Antibody variants against a DUF4296 domain-containing protein

The helical site on this DUF4296 domain-containing protein from Flavobacteriales mixes oily and aromatic side chains with charged ones. An antibody must cover the nonpolar surface without stripping water from charges that it cannot pair. Every structure and every effect on binding described here comes from computation, not experiment.

The target sequence is: MKIYLLILACLLFSCSNSEKKIPKNILPQTTFETVLKEIHLEEASFELNKIQDIENAKIKLSNTYFDIYKKNKISKKNFIENIDYYSKDPEKLEEMYTNILEQLTKEKSKLDQR

The starting antibody Fv is: VH: QVQLQESGPGLVKPSETLSLTCTVSGFSEDIPFVHWVRQAPGKGLEWLGVIIGPRGSHYNTPFTSRLTISVDTSKNQFSLKLSSVTAADTAVYYCARTELLVLGHWGQGTLVTVSS VL: EIVLTQSPDFQSVTPKEKVTITCRASQSVGNTLHWYQQKPDQSPKLLIKHRSTLESGIPSRFSGSGSGTDFTLTINSLEAEDAATYYCQQGRGFTYTFGQGTKLEIK

Predicted complex (target, then binder):
């Protein structure tokens, strides 16, 4: 009896952690990691640009968000839906942000070596 | 640039609900991860909880029964409600935003005193 | 639950001296250890992120090191303006904890 309950629980959760369980309006994890990474890069660029002309920097940042959403075939609403979906599992979300941080570190290292 | 501002009553009576609002400016197309941290007079920092999205709230264990953190994304407003307060809940309350897992942006804090 | 224990709790320091503050975690936190400075009546300010990365605008006399469970904040030549309380913080699983704090005063 207990073994069957454990096996059943494994089937319900193990089979469900794949791409099959992701709702249609939710990006795959690696794709959403890319969206988040791009947003963080552009926010960092905004901080640099605002020193010279804050009004132009605000316009550039707004256009960049729109371009990121369009490139990934999502809207602002859909972006929020993805945040809501992934935030239900904070350990998964931490893993995603750790992956983003690793990618950003690699990109900075490439720039420093130029 | 992200800016955070706490607001709410400075005085709350024992057994009532402490209610605070954090207004976040400088973002328009995403949801920041907003934390609440408090500091009793003369004491260290105490993390209360975080909201990561409309339904992604996580609370420090001692507060799970009394604390609610929420967001109104249309107003960029984050709320903290702490029920059944006592004098031990007297503290400066901060909201803070994460940047790549780090609390890089802090509000100025607001003192809440719990007293008759 | 991850507990961070700082040492010392308090230190009185002469200007230009090297100061070392330690933070010990009850279990490994990898590189997710951060340091904050708080001056009286001010909000905490981020100094060091991800163990050893200096936040923009922070003087180079500050540095961070360590790994796993043992971390160190170093101030290589103390300035009078560095009198403050210092906190370490970890955030595994978005469940954050702070050390109890280390208060530095100038002699």
């Amino acid at each position: 009896m207990k073994i069957y309950l454990l096996i059943l629980a494994c089937l319900l959760f193990s089979c469900s952690n794949s791409e099959k369980k992701i709702p249609k309006n939710i990006l795959p994890q690696t794709t959403f990691e890319t969206v988040l990474k791009e947003i963080h890069l552009e926010e960092a660029s905004f901080e640099l640009n605002k020193i010279q002309d804050i009004e132009n920097a605000k316009i550039k940042l707004s256009n960049t968000y729109f371009d990121i959403y369009k490139k990934n075939k999502i809207s602002k609403k859909n972006f929020i839906e993805n945040i809501d979906y992934y935030s239900k599992d904070p350990e998964k979300l931490e893993e995603m942000y750790t992956n983003i941080l690793e990618q950003l570190t690699k990109e900075k290292s490439k720039l420093d070596q130029r | 640039q992200v800016q955070l501002q706490e607001s709410g009553p400075g005085l709350v009576k024992p057994s009532e609900t402490l209610s605070l609002t954090c207004t976040v400016s400088g973002f328009s197309e995403d949801i920041p991860f907003v934390h609440w941290v408090r500091q009793a007079p003369g004491k260290g920092l105490e993390w209360l909880g975080v909201i990561i999205g409309p339904r992604g709230s996580h609370y420090n264990t001692p507060f799970t029964s009394r604390l609610t953190i929420s967001v109104d994304t249309s107003k960029n407003q984050f709320s903290l409600k702490l029920s059944s307060v006592t004098a031990a809940d007297t503290a400066v309350y901060y909201c803070a935003r994460t940047e790549l897992l780090v609390l890089g942006h802090w509000g100025q804090g607001t003192l809440v005193t719990v007293s008759s | 639950e991850i507990v961070l224990t700082q040492s010392p709790d308090f230190q009185s320091v002469t200007p230009k001296e090297k100061v070392t503050i330690t933070c010990r975690a009850s279990q490994s936190v990898g590189n997710t250890l951060h340091w904050y400075q708080q001056k009286p009546d001010q909000s905490p300010k981020l100094l060091i992120k991800h163990r050893s990365t200096l936040e923009s605008g922070i003087p180079s006399r500050f540095s961070g090191s360590g790994s796993g469970t043992d971390f160190t904040l170093t101030i290589n030549s103390l300035e009078a303006e560095d009198a403050a309380t210092y906190y370490c913080q970890q955030g595994r699983g978005f469940t954050y904890t702070f050390g109890q704090g280390t208060k530095l005063e100038i002699k």

Numbering runs sequentially along each chain. Each variant is made from, and compared with, the best design so far, called the baseline.

The binder with heavy-chain Asp30Thr/light-chain Arg92Tyr is a weaker predicted hit than the baseline. The replacements remove an aspartate resting against target Phe79 and an arginine salt-bridged to target Glu94. Losing that charge pair may matter, but the variant has no reliable pose to inspect.

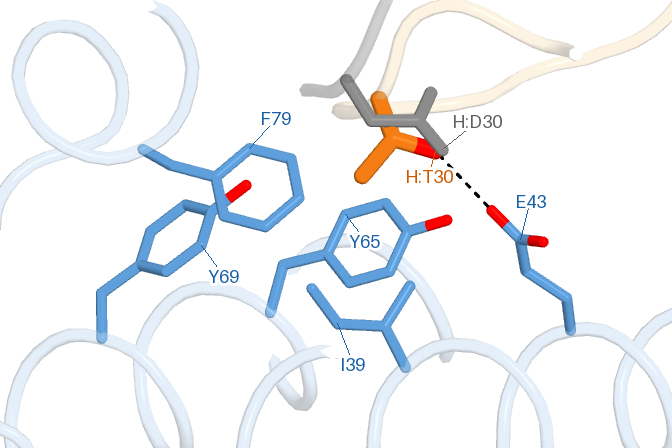
Heavy-chain Asp30Thr, with the old side chain gray, the new one orange, and target residues including Tyr65, Tyr69 and Phe79 blue. In every panel, a dashed line is a polar contact in that particular model; the text follows the consensus of the predictions, so the two can differ.

My read on heavy-chain His58Arg/light-chain Gly93Ser is a predicted gain in affinity. Arginine keeps histidine's contact with target Pro90. Serine retains the backbone hydrogen bond to target Glu94 and adds one through its hydroxyl, a plausible benefit, though neither replacement is isolated. Both enter the baseline.

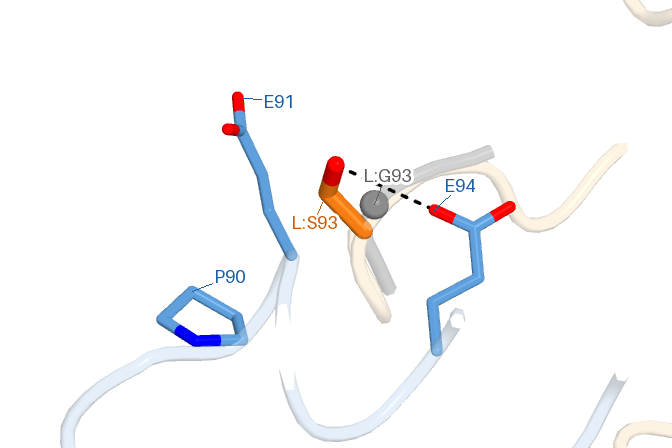
Light-chain Gly93Ser beside target Pro90, Glu91 and Glu94.

Given heavy-chain Glu29Leu/Ile31Phe with light-chain Ser93Glu, the model expects improved binding. Phenylalanine keeps isoleucine's contacts with target Ile39 and Phe79 and extends to Leu36 and Ile83. The leucine has no stable partner, where glutamate only grazed target Lys76. Light-chain Glu93 keeps the backbone bond and meets target Pro90 and Glu91, although its charge lies near those of target Glu91 and Glu94. All three replacements carry forward, their separate contributions unresolved.

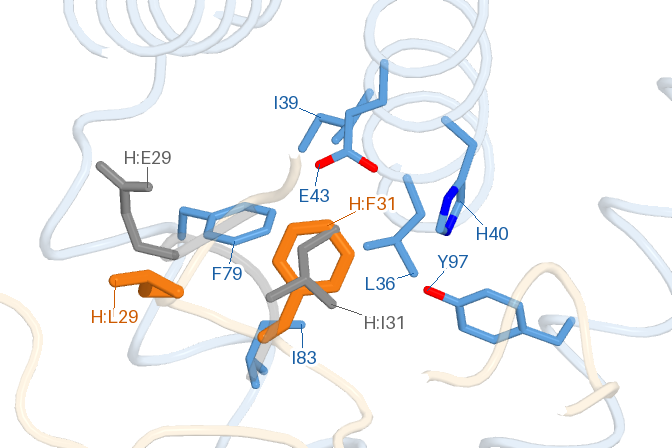
Heavy-chain Glu29Leu/Ile31Phe with target Leu36, Ile39, Phe79 and Ile83.

Heavy-chain Ser28Lys/Pro54His makes a weaker predicted hit than the baseline. Serine forms backbone hydrogen bonds to target Glu43 and Tyr65, whereas lysine finds no lasting contact. Histidine stays against target Ile80 and adds a backbone bond to Asp84, apparently too little compensation.

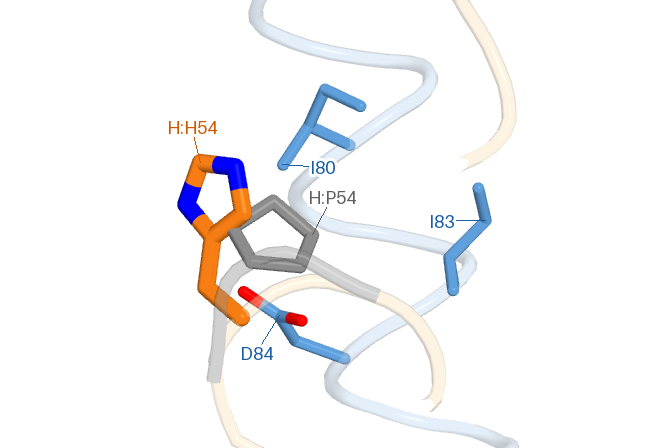
Heavy-chain Pro54His beside target Ile80, Ile83 and Asp84.

I read heavy-chain Phe27Asn as a loss in predicted affinity. The phenylalanine only brushes target Glu43, Leu61 and Tyr65, and asparagine holds none of them. Nearby, heavy-chain Phe31 trades target Ile39 and Phe79 for Ile80, suggesting that the ring at position 27 helps position the loop.

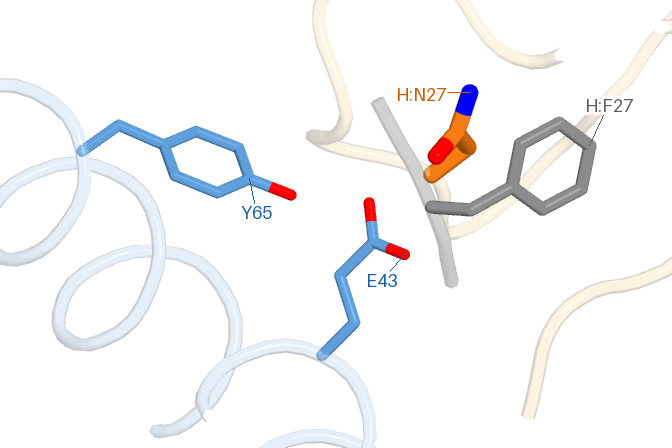
Heavy-chain Phe27Asn near target Glu43 and Tyr65.

Given heavy-chain Ser28Arg/Pro54Leu with light-chain Arg92Gly, expected binding is greatly diminished. In the baseline, the serine bonds to target Glu43 and Tyr65, the proline touches Ile80, and the arginine pairs with Glu94. The variant cannot be placed confidently, so the cause stays open.

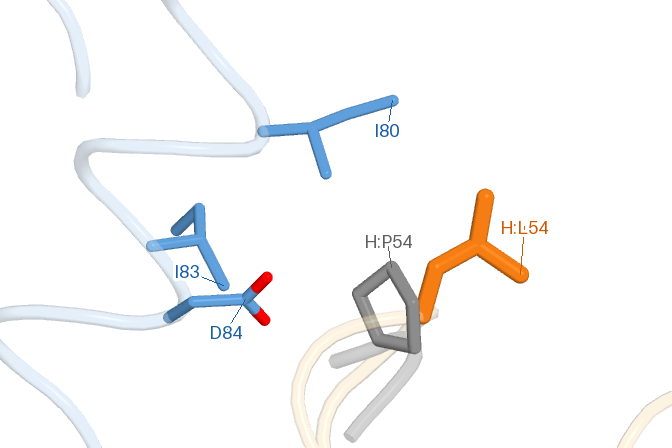
Heavy-chain Pro54Leu, laid onto the earlier design's pose, with target Ile80, Ile83 and Asp84.

The binder with heavy-chain Asp30Met is predicted to be weaker than the baseline. Aspartate forms a salt bridge with target Lys76 and lies against Phe79 and Ile80. Neutral methionine meets target Ile39 instead, and heavy-chain Ser28 loses its hold on target Tyr65. The charge pair probably helps anchor this loop.

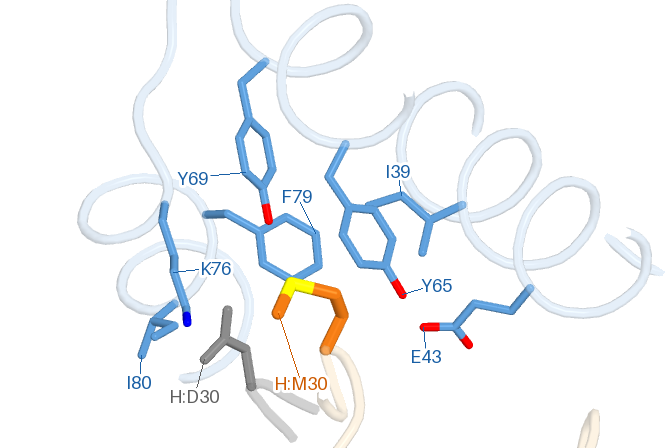
Heavy-chain Asp30Met among target Ile39, Lys76, Phe79 and Ile80.

My read on heavy-chain Phe31Pro/light-chain Arg92His is a large predicted loss in affinity. The variant gives up both the ring that meets the hydrophobic patch around target Phe79 and the arginine paired with target Glu94. Proline also restricts the backbone, but without a trustworthy pose these remain possible explanations.

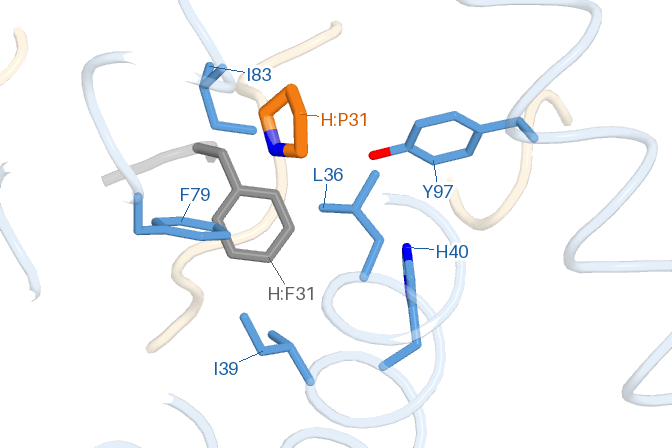
Heavy-chain Phe31Pro with target Leu36, Ile39, Phe79 and Ile83.

With heavy-chain Ser28Arg/Arg58Tyr, the model expects sharply diminished binding. No dependable pose shows what becomes of serine's bonds to target Glu43 and Tyr65, or of the contact with target Pro90. A long, basic residue at heavy-chain position 28 again accompanies a loss, though always alongside other replacements.

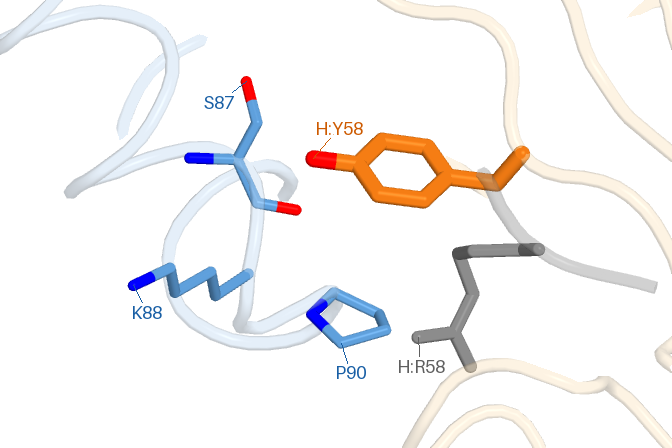
Heavy-chain Arg58Tyr near target Ser87, Lys88 and Pro90.

Heavy-chain Gly53Met/Arg97Tyr with light-chain Phe94Ile gives a far weaker predicted hit. In the baseline, the glycine skims target Ile83, the arginine forms a salt bridge with Glu43, and the phenylalanine covers Leu93, Glu94 and Tyr97. Crowding, lost charge or reduced packing could each contribute, and the pose is too uncertain to distinguish them.

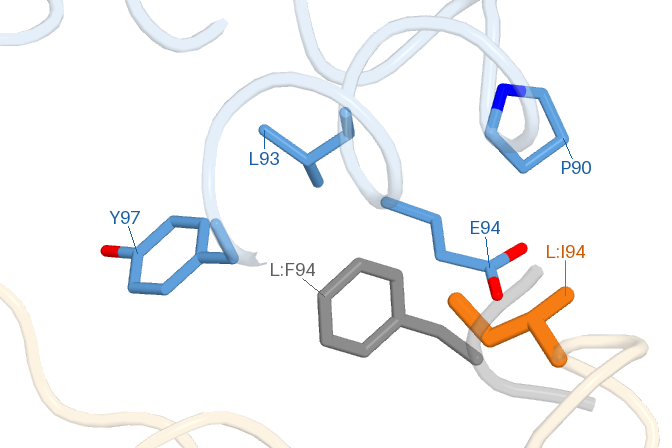
Light-chain Phe94Ile, laid onto the earlier design's pose, with target Leu93, Glu94 and Tyr97.

I read heavy-chain Leu101Gly with light-chain Glu93Ser/Phe94Tyr as a large loss in computed affinity. Glycine scarcely reaches target Tyr97, where leucine packed, and the new tyrosine keeps only target Leu93 from phenylalanine's contacts. Serine regains its side-chain bond to target Glu94, so thinner packing around target Tyr97 seems a likely cost.

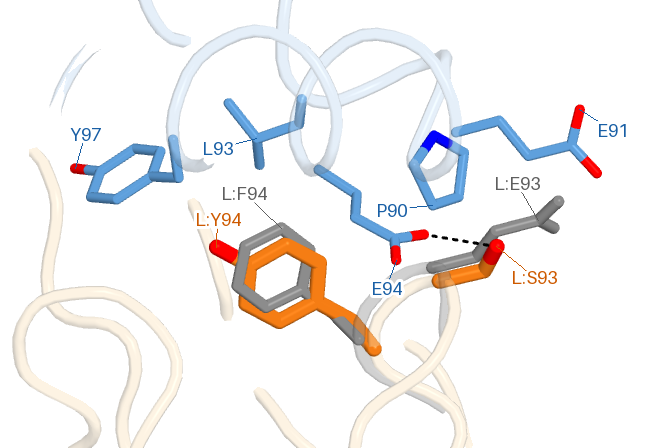
Light-chain Glu93Ser/Phe94Tyr beside target Glu91, Leu93, Glu94 and Tyr97.

Given heavy-chain Arg58Leu/Arg97Lys, expected binding is diminished. Leucine retains target Pro90 and adds Glu94, but lysine only grazes target Glu43, where arginine made a salt bridge. Arginine's reach and broad charged group may matter here, although the replacements cannot be separated.

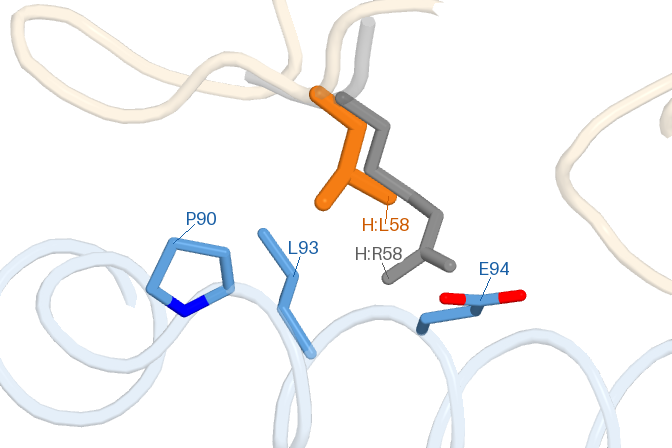
Heavy-chain Arg58Leu, with the old binder laid onto the new pose, near target Pro90, Leu93 and Glu94.

The binder with heavy-chain Phe31Asn is a stronger predicted hit and becomes the baseline. Asparagine gives up target Leu36 and Ile39, keeps Phe79 and Ile83, and hydrogen-bonds to Tyr97. Elsewhere, heavy-chain Glu99 gains target His40, while heavy-chain Leu100 leaves target Tyr97. A well-placed polar group appears to be worth more here than wider hydrophobic coverage.

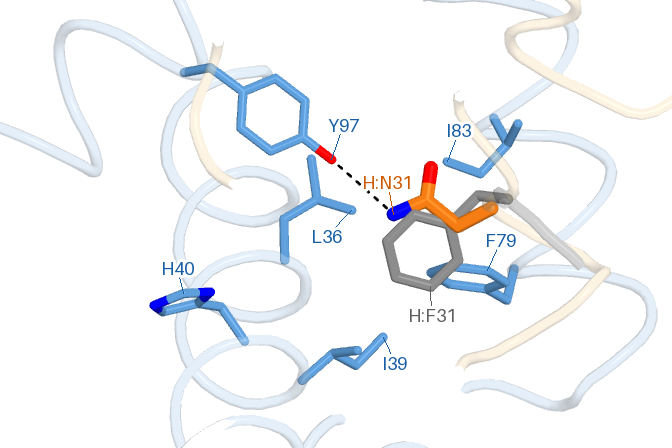
Heavy-chain Phe31Asn with target Phe79, Ile83 and Tyr97.

My read on heavy-chain Phe27His/Asn31Pro with light-chain Glu93Gln is a steep predicted drop in affinity. Histidine settles against target Phe46, Leu61 and Tyr65, and glutamine replaces a like-charge approach to target Glu91 with a hydrogen bond. However, proline loses target Phe79 and Tyr97, and heavy-chain Ser28 loses its backbone bonds. Disruption of this heavy-chain loop plausibly outweighs the local gains.

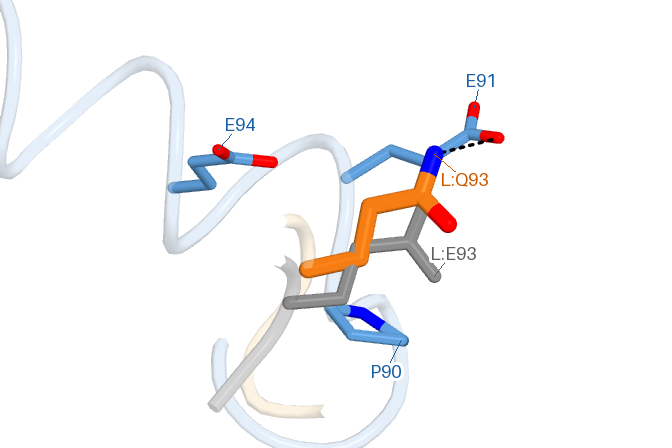
Light-chain Glu93Gln beside target Pro90, Glu91 and Glu94.

Given heavy-chain Arg55Lys/Leu100His, the model expects much poorer binding. The baseline arginine pairs with target Asp84, and the leucine rests on target His40 and Leu104. Lysine alters the charge's geometry and histidine adds polarity, but no reliable pose shows which matters.

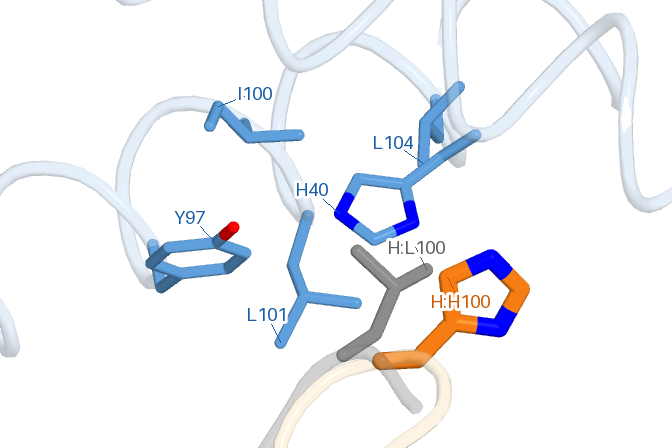
Heavy-chain Leu100His among target His40, Tyr97 and Leu104.

Heavy-chain Leu29Glu yields a far weaker predicted hit than the baseline. Neither residue contacts the target consistently, so direct contacts do not explain this. Heavy-chain Asn31, however, loses target Ile83 and its bond to Tyr97, suggesting that leucine supports the loop's shape.

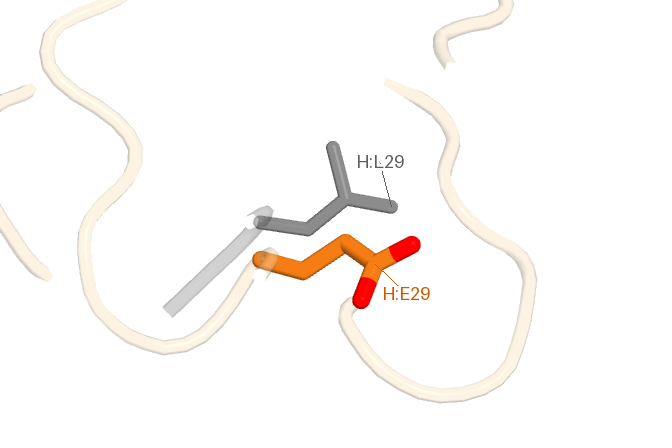
Heavy-chain Leu29Glu, with no target residue close enough to draw.

I read heavy-chain Arg55Leu/Leu100Gly with light-chain Glu93Gly as a large predicted loss in affinity. The replacements remove the charge paired with target Asp84 and the side chains meeting target His40, Leu104, Pro90 and Glu91. Glycines may also loosen the loops, but the pose is unresolved.

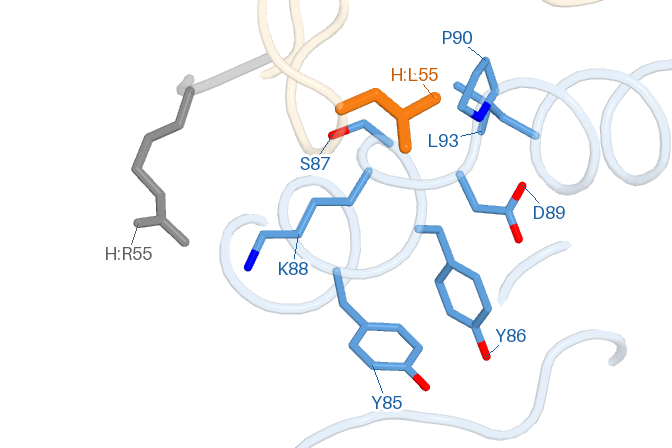
Heavy-chain Arg55Leu, laid onto the earlier design's pose, near target Ser87, Lys88 and Pro90.

The best design overall is the baseline reached with heavy-chain Phe31Asn. Relative to the start it carries heavy-chain Glu29Leu/Ile31Asn/His58Arg and light-chain Gly93Glu. Its predicted binding is far better, and its modelled interface is moderately confident.

Its sequence is: VH: QVQLQESGPGLVKPSETLSLTCTVSGFSLDNPFVHWVRQAPGKGLEWLGVIIGPRGSRYNTPFTSRLTISVDTSKNQFSLKLSSVTAADTAVYYCARTELLVLGHWGQGTLVTVSS VL: EIVLTQSPDFQSVTPKEKVTITCRASQSVGNTLHWYQQKPDQSPKLLIKHRSTLESGIPSRFSGSGSGTDFTLTINSLEAEDAATYYCQQGREFTYTFGQGTKLEIK

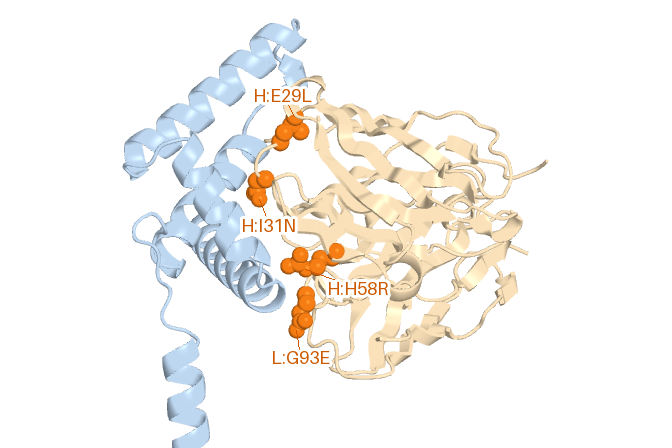
The whole final complex, with the target pale blue, the binder pale orange, and side chains that differ from the start as orange spheres.

The predictions favor a well-supported first heavy-chain loop, where single replacements give the clearest evidence. They prefer Asp30 as an acidic partner for target Lys76, and Asn31 as a compact hydrogen-bonding partner for target Tyr97. Heavy-chain Phe27 and Leu29 are best kept hydrophobic, despite making little direct contact.

Combined replacements support the rest more tentatively. Arginines at heavy-chain 55 and 97 and light-chain 92 match target Asp84, Glu43 and Glu94, respectively. Heavy-chain Leu100 and Leu101 and light-chain Phe94 supply nonpolar packing, heavy-chain Arg58 and light-chain Glu93 meet target Pro90, and small heavy-chain Ser28 provides backbone bonds. Heavy-chain Phe33 and Ile52 also cover target Leu93, though no variant tests them. The predictions argue against proline at heavy-chain 31, long basic residues at heavy-chain 28, trimming the packing leucines to glycine, and assuming that lysine can stand in for arginine.